# Shaping a nanobody against a DUF551 protein

How can a binder grip a site made of loops, where greasy side chains lie among charges and exposed backbone? This was the problem posed by a DUF551 domain-containing protein from Enterobacterales. All structures and outcomes here are unverified predictions from a structural model.

Target sequence: MNWIKTSKKMPPFGQAVLVVYGQHIQKITYEIIHCDNTNELRWFPHNNSDHDSADLETFDYWMPLSALPQPPEE

Starting nanobody: QVQLQESGGGLVQAGGSLRLSCKASGITISDYLMTWYRQAPGKERELVALIDIEGTAQTVDSVKGRFTISRDNVQNTVYLEMNNLKPEDTAVYYCNAKSLDARLSYWGQGTQVTVSS

A model of the two together, with the target as the first chain:
């Protein structure tokens, strides 16, 4: 599976994805949303995060959660 | 010199259609994230649709199924096809070209769309 370069392909709006900052996979997921206050696209932490939103340029790569193996069956 | 020139706006009755164009010069649009925004009187500018470098288009929920963004790389032009227009679509529509890698952003001057009830 391959990391997707944000500058080439945008993740679907409102979809939680894995992101990379400075060659480090971030521990929380993010989504791209249009921010009403700044009137621009930004990365937002997905659900109830203490992390701040970030400029669109912040995460160079992303990967959909669907690219991960499904959890093992019981 | 980079220039984005919007055209195709005008006065249309509710339920009607318009196609906006954004002709670019000084850049190659297939190297940019191309976005349509709109701003209604007394409101903040809001995103409408984008098409990324790979050519994947996305629209916001309020216009989903009614608006379609596309581009023609030969003509260096981005389009916004607007169908089933409603009075709340009345706004100035702006084209934006953004390069995330170069941290560059360019704006057009806007084109007025007015939808009468």
């Amino acid at each position: 599976m391959n990391w997707i370069k944000t500058s080439k392909k945008m993740p679907p709006f409102g979809q939680a994805v894995l992101v990379v900052y400075g060659q480090h996979i971030q521990k929380i997921t993010y989504e791209i949303i249009h921010c009403d206050n700044t009137n621009e696209l930004r990365w937002f932490p997905h659900n109830n995060s203490d992390h701040d939103s970030a400029d669109l340029e912040t995460f160079d790569y992303w990967m959909p959660l669907s690219a991960l193996p499904q959890p093992p069956e019981e | 010199q980079v220039q984005l020139q919007e055209s195709g706006g005008g006065l249309v009755q509710a339920g009607g259609s318009l196609r906006l164009s954004c002709k670019a010069s000084g850049i190659t649009i297939s190297d940019y994230l191309m976005t349509w925004y709109r701003q209604a009187p007394g409101k903040e500018r809001e995103l409408v649709a984008l098409i990324d470098i790979e050519g994947t288009a996305q629209t916001v929920d309020s216009v989903k199924g009614r608006f379609t963004i596309s581009r023609d790389n030969v003509q260096n032009t981005v389009y916004l096809e607007m169908n089933n227009l409603k009075p709340e679509d009345t706004a100035v529509y702006y084209c934006n070209a953004k390069s995330l890698d170069a941290r560059l952003s360019y704006w057009g001057q806007g084109t007025q769309v007015t939808v009468s009830s």

Numbering runs sequentially along each chain, without an antibody scheme. Every replacement was in the nanobody, and each mutant was built on and compared with the best design so far, the incumbent.

## 1. L33N+E54D

L33 in CDR1 packed on target M10. E54 in CDR2 lay against target K8 and K9, with a backbone hydrogen bond to K8. The pair was predicted to be harmful, and no reliable pose emerged. An amide may suit methionine poorly, and aspartate has less reach than glutamate.

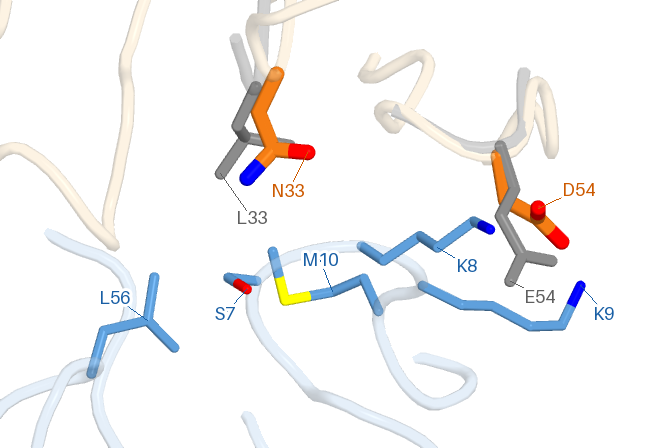
L33N+E54D near target K8, K9 and M10, with old side chains gray, new ones orange and target residues blue. Dashes in these pictures mark polar contacts in a single prediction; the discussion ignores those that don't recur across predictions.

## 2. L33S+L50F

L33 touched target M10, while L50 in CDR2 touched target F13. These replacements were predicted to be very harmful, leaving the pose uncertain. Serine may have given up nonpolar contact, or phenylalanine may have fitted badly.

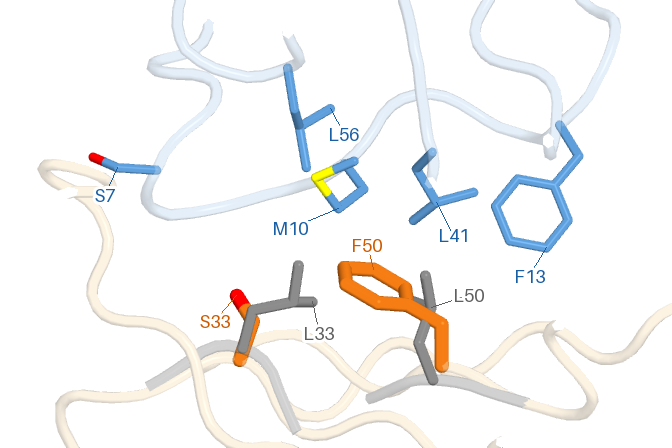
L33S+L50F overlaid on the earlier pose, near target M10 and F13.

## 3. I53H+L100R

I53 in CDR2 packed on target K8 and hydrogen-bonded to it, backbone to backbone. L100 in CDR3 rested on target T6, S7, L56 and E57. The prediction was strongly harmful, without a dependable pose. Both aliphatic side chains became polar, and arginine's potential attraction to target E57 apparently could not compensate.

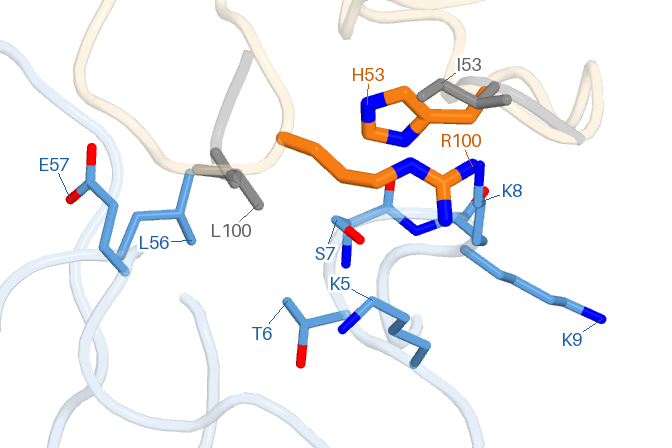
I53H+L100R overlaid on the earlier pose, near target K8, L56 and E57.

## 4. D31T+I53V

D31 in CDR1 had no steady target contact, and I53 met target K8. Together the replacements were predicted to be helpful, and this mutant became the incumbent. V53 kept the packing and backbone bond, while T31 still lacked a steady partner. These contacts explained neither the gain nor which replacement supplied it.

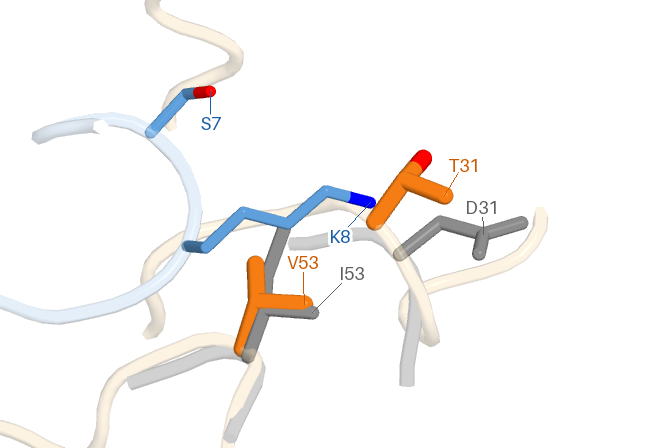
D31T+I53V near target S7 and K8.

## 5. E54D+L100S

E54 lay along target K8 and K9, and L100 covered target T6, S7, L56 and E57. Shortening both was predicted to be very harmful. No pose was trustworthy, but lost packing surface was a plausible cause.

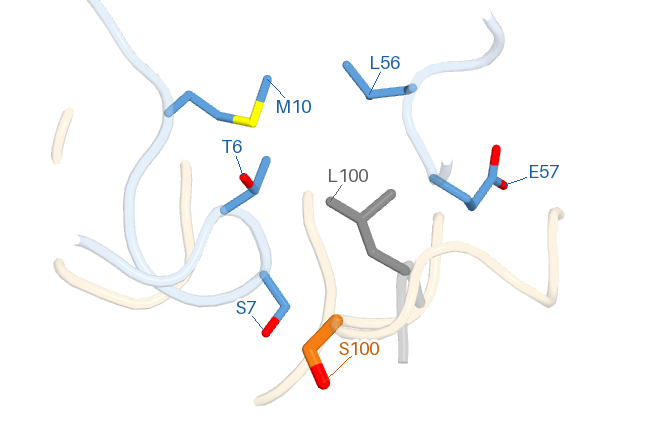
L100S overlaid on the earlier pose, near target T6, S7, L56 and E57.

## 6. L50N+T56N

In the incumbent, L50 packed on target F13 and L41, whereas T56 in CDR2 only grazed target K9. The asparagines were predicted to be highly harmful, and the placement became uncertain. An amide facing two hydrophobic residues was the likelier, though unproven, culprit.

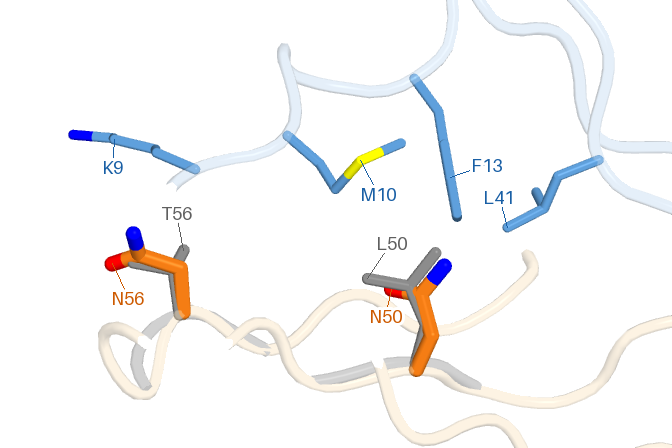
L50N+T56N overlaid on the earlier pose, near target K9, F13 and L41.

## 7. D52L+K98I

D52 in CDR2 touched target K9 and M10 and hydrogen-bonded to the M10 backbone. K98 in CDR3 packed on target L56 and formed a salt bridge with target E57. This combination was predicted to be severely harmful, with no credible pose. Hydrocarbon side chains can make neither polar bond, which probably mattered.

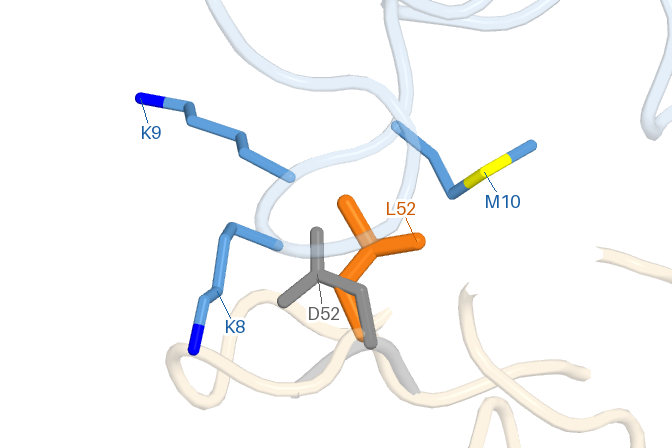
D52L overlaid on the earlier pose, near target K8, K9 and M10.

## 8. L50F+L100V

L50 sat on target F13 and L41, and L100 on target T6, S7, L56 and E57. The exchange was predicted to be very harmful. F50 added contact with target M10, while V100 lost target T6. Both remained hydrophobic, suggesting that shape mattered too.

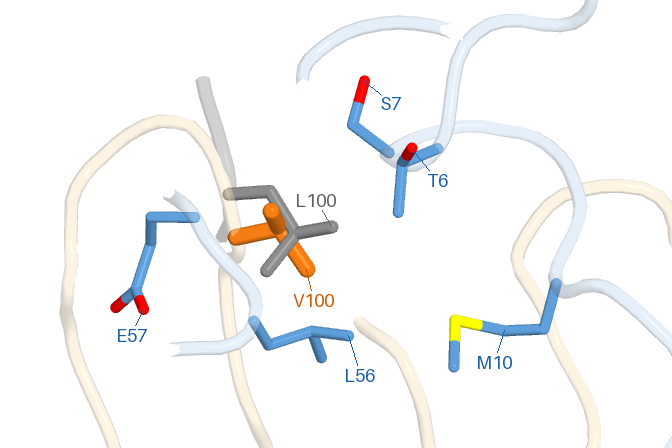
L100V near target T6, S7, L56 and E57.

## 9. V53M+D101G

V53 met target K8, and D101 in CDR3 hydrogen-bonded to target S7. A strongly harmful effect was predicted, and the pose was unreliable. Glycine removed the carboxylate and may have loosened the loop, while methionine lacked valine's backbone-restraining branch.

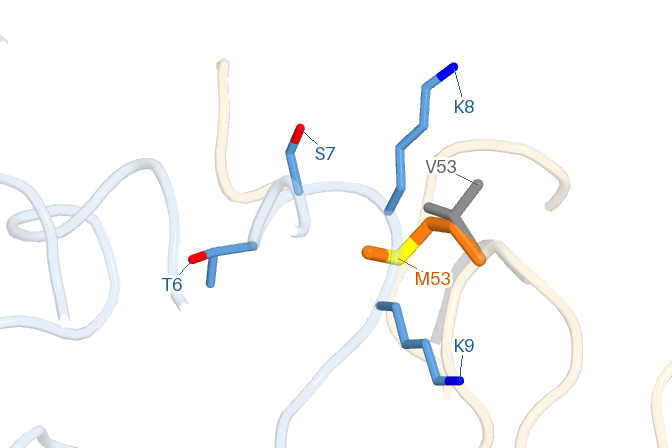
V53M near target S7, K8 and K9.

## 10. T56N+K98Q

T56 brushed target K9, while K98 touched target L56 and paired with E57. The mutant's replacements were predicted to be very harmful, yielding no convincing pose. Glutamine retained much of lysine's length but no charge, so losing the salt bridge was a reasonable suspect.

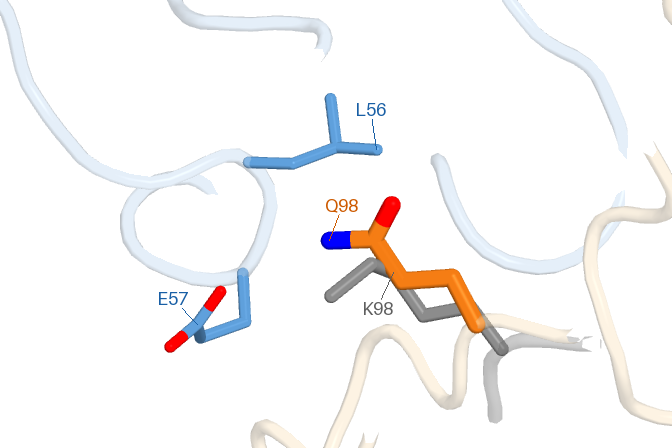
K98Q near target L56 and E57.

## 11. L100K+R103Q

L100 covered target T6, S7, L56 and E57, and R103 in CDR3 also leaned on E57. Moving the positive charge this way was predicted to be highly harmful. The pose was uncertain; lysine may have been a poor substitute for leucine's compact packing.

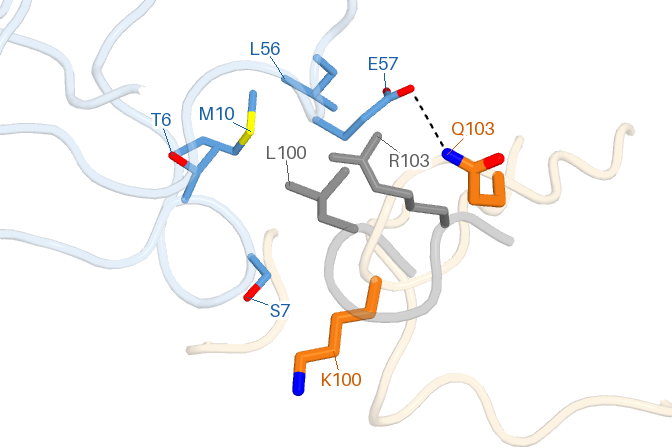
L100K+R103Q near target S7, L56 and E57.

## 12. L33F+L100M

L33 touched target M10, and L100 touched target T6, S7, L56 and E57. The replacements were predicted to be harmful. Yet F33 added target S7 and K8, and M100 kept leucine's partners. Elsewhere, binder Y37 reached target H34 and binder D101 formed a salt bridge with target K8, while binder L50 lost target L41. The added contacts may have cost some of the existing fit.

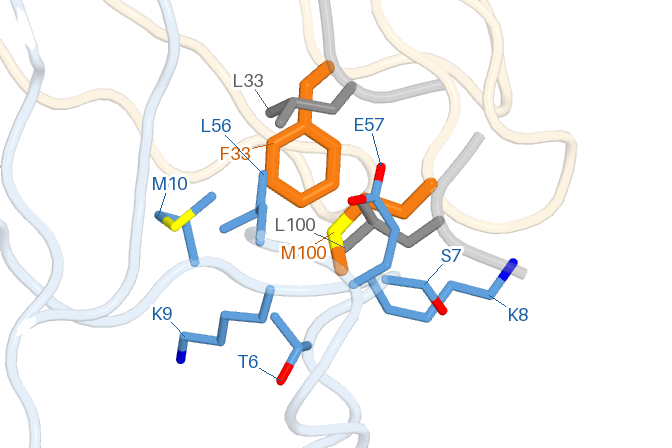
L33F+L100M near target S7, K8, M10 and L56.

## 13. I29V+K98R

I29 in CDR1 had no steady partner, while K98 engaged target L56 and E57. This pair was predicted to be helpful and was carried into the new incumbent. R98 preserved the packing and salt bridge, and V29 made no steady contact. Arginine's broad charged group may suit glutamate better, but neither replacement was tested alone.

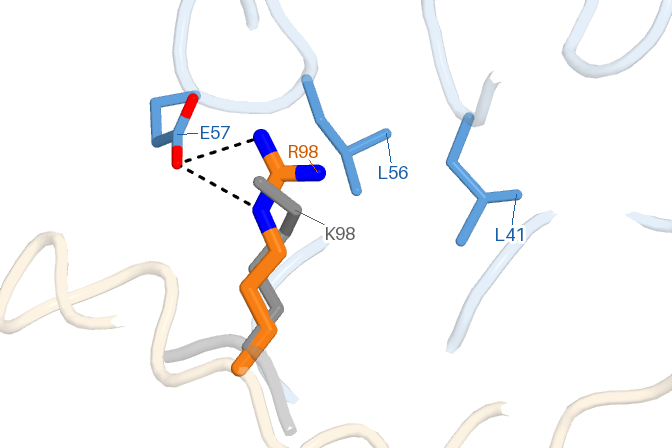
K98R near target L41, L56 and E57.

## 14. L33T+Q58L

L33 packed on target M10. Q58 in CDR2 lay on target P12 and F13 and hydrogen-bonded to the backbone of P11 and F13. The change was predicted to be severely harmful, with no settled pose. Leucine cannot make those bonds, and threonine probably covered methionine less well.

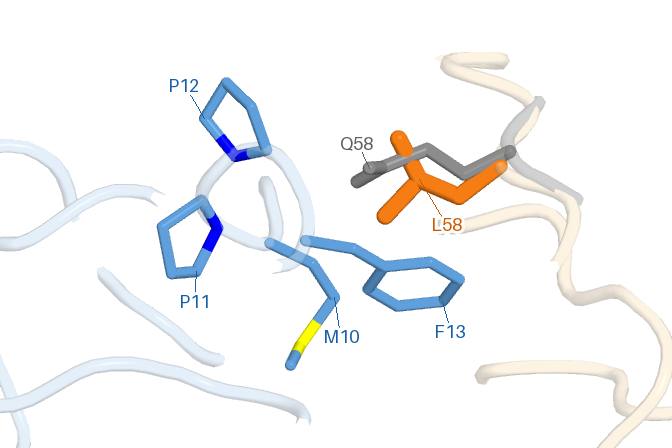
Q58L overlaid on the earlier pose, near target P11, P12 and F13.

## 15. T35N+D52S

T35 in CDR1 skimmed target L41, while D52 touched target K9 and bonded to the M10 backbone. These replacements were predicted to be very harmful, and the pose was doubtful. Serine can hydrogen-bond, but perhaps lacked the necessary reach or charge.

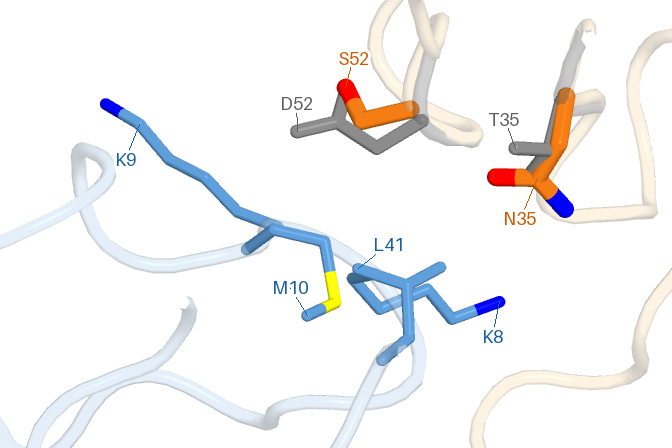
T35N+D52S overlaid on the earlier pose, near target K9, M10 and L41.

## 16. D52E+D101S

D52 hydrogen-bonded to the target M10 backbone, and D101 to target S7. The outcome was predicted to be strongly harmful, without a reliable placement. Glutamate kept the charge but may have overshot its partner, while serine may have fallen short.

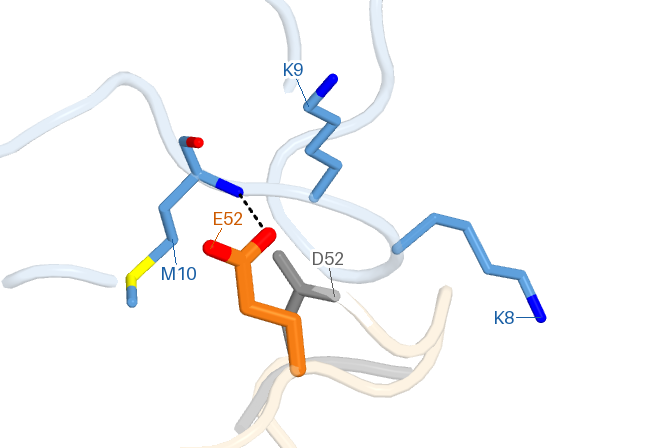
D52E near target K8, K9 and M10.

## 17. L33Y+L50S

L33 rested on target M10, and L50 on target F13 and L41. This pairing was predicted to be very harmful. Y33 hydrogen-bonded to the backbone of target T6 and M10 and packed on S7, M10 and L56. However, S50 only grazed target M10, F13 and L41, and binder E44 lost its hydrogen bond to target N39. Those losses may have outweighed the new bonds.

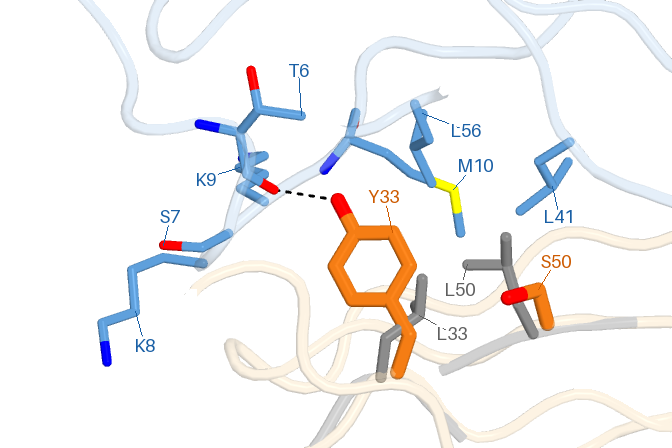
L33Y+L50S near target T6, M10, L41 and L56.

## 18. L33F+D101E

L33 touched target M10, and D101 bonded to target S7. Enlarging both was predicted to be harmful. F33 added target S7 and K8, while E101 traded the hydrogen bond for packing on target S7 and a salt bridge with K5. Binder Y37 reached target N39, but binder E44 lost its bond there, and binder L47 and L50 both left target F13. The larger residues may have shifted the nanobody off that ring.

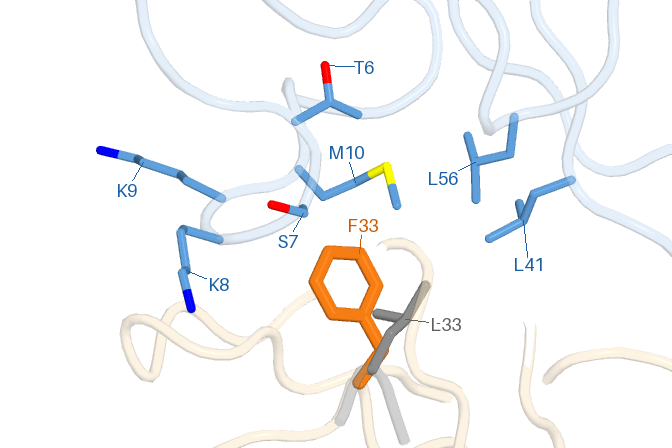
L33F near target S7, K8 and M10.

## What the target wants

The best design carried I29V+D31T+I53V+K98R. It was predicted to be far better than the start, with moderate confidence in its interface.

Final nanobody: QVQLQESGGGLVQAGGSLRLSCKASGITVSTYLMTWYRQAPGKERELVALIDVEGTAQTVDSVKGRFTISRDNVQNTVYLEMNNLKPEDTAVYYCNARSLDARLSYWGQGTQVTVSS

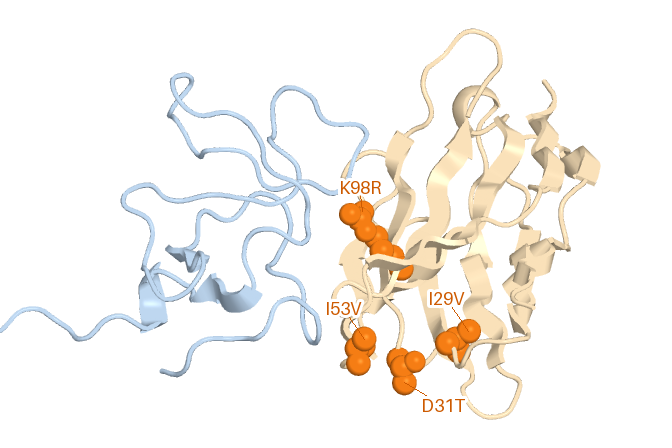
The final complex, with the target pale blue, the binder pale orange and changed side chains as orange spheres.

The predictions favored leucine at binder positions 33, 50 and 100, facing target M10, F13 with L41, and the T6/S7/L56/E57 patch, respectively. They also favored a branched aliphatic residue at 53 beside target K8, and a positive charge at 98, arginine in the best design, for target E57.

The favored polar contacts came from binder D52 and Q58 to the target backbone, D101 to target S7, and the backbones of V53 and E54 to target K8. Binder R103 packed on target E57, and the untested framework residues E44 and L47 met target N39 and F13.

Because replacements came in pairs, individual effects remained inferences. Still, the predictions argued against making the leucines polar or aromatic, resizing or neutralizing the acidic contact residues, and removing the charge at 98. They favored modest changes that preserved the existing fit over larger side chains that added contacts.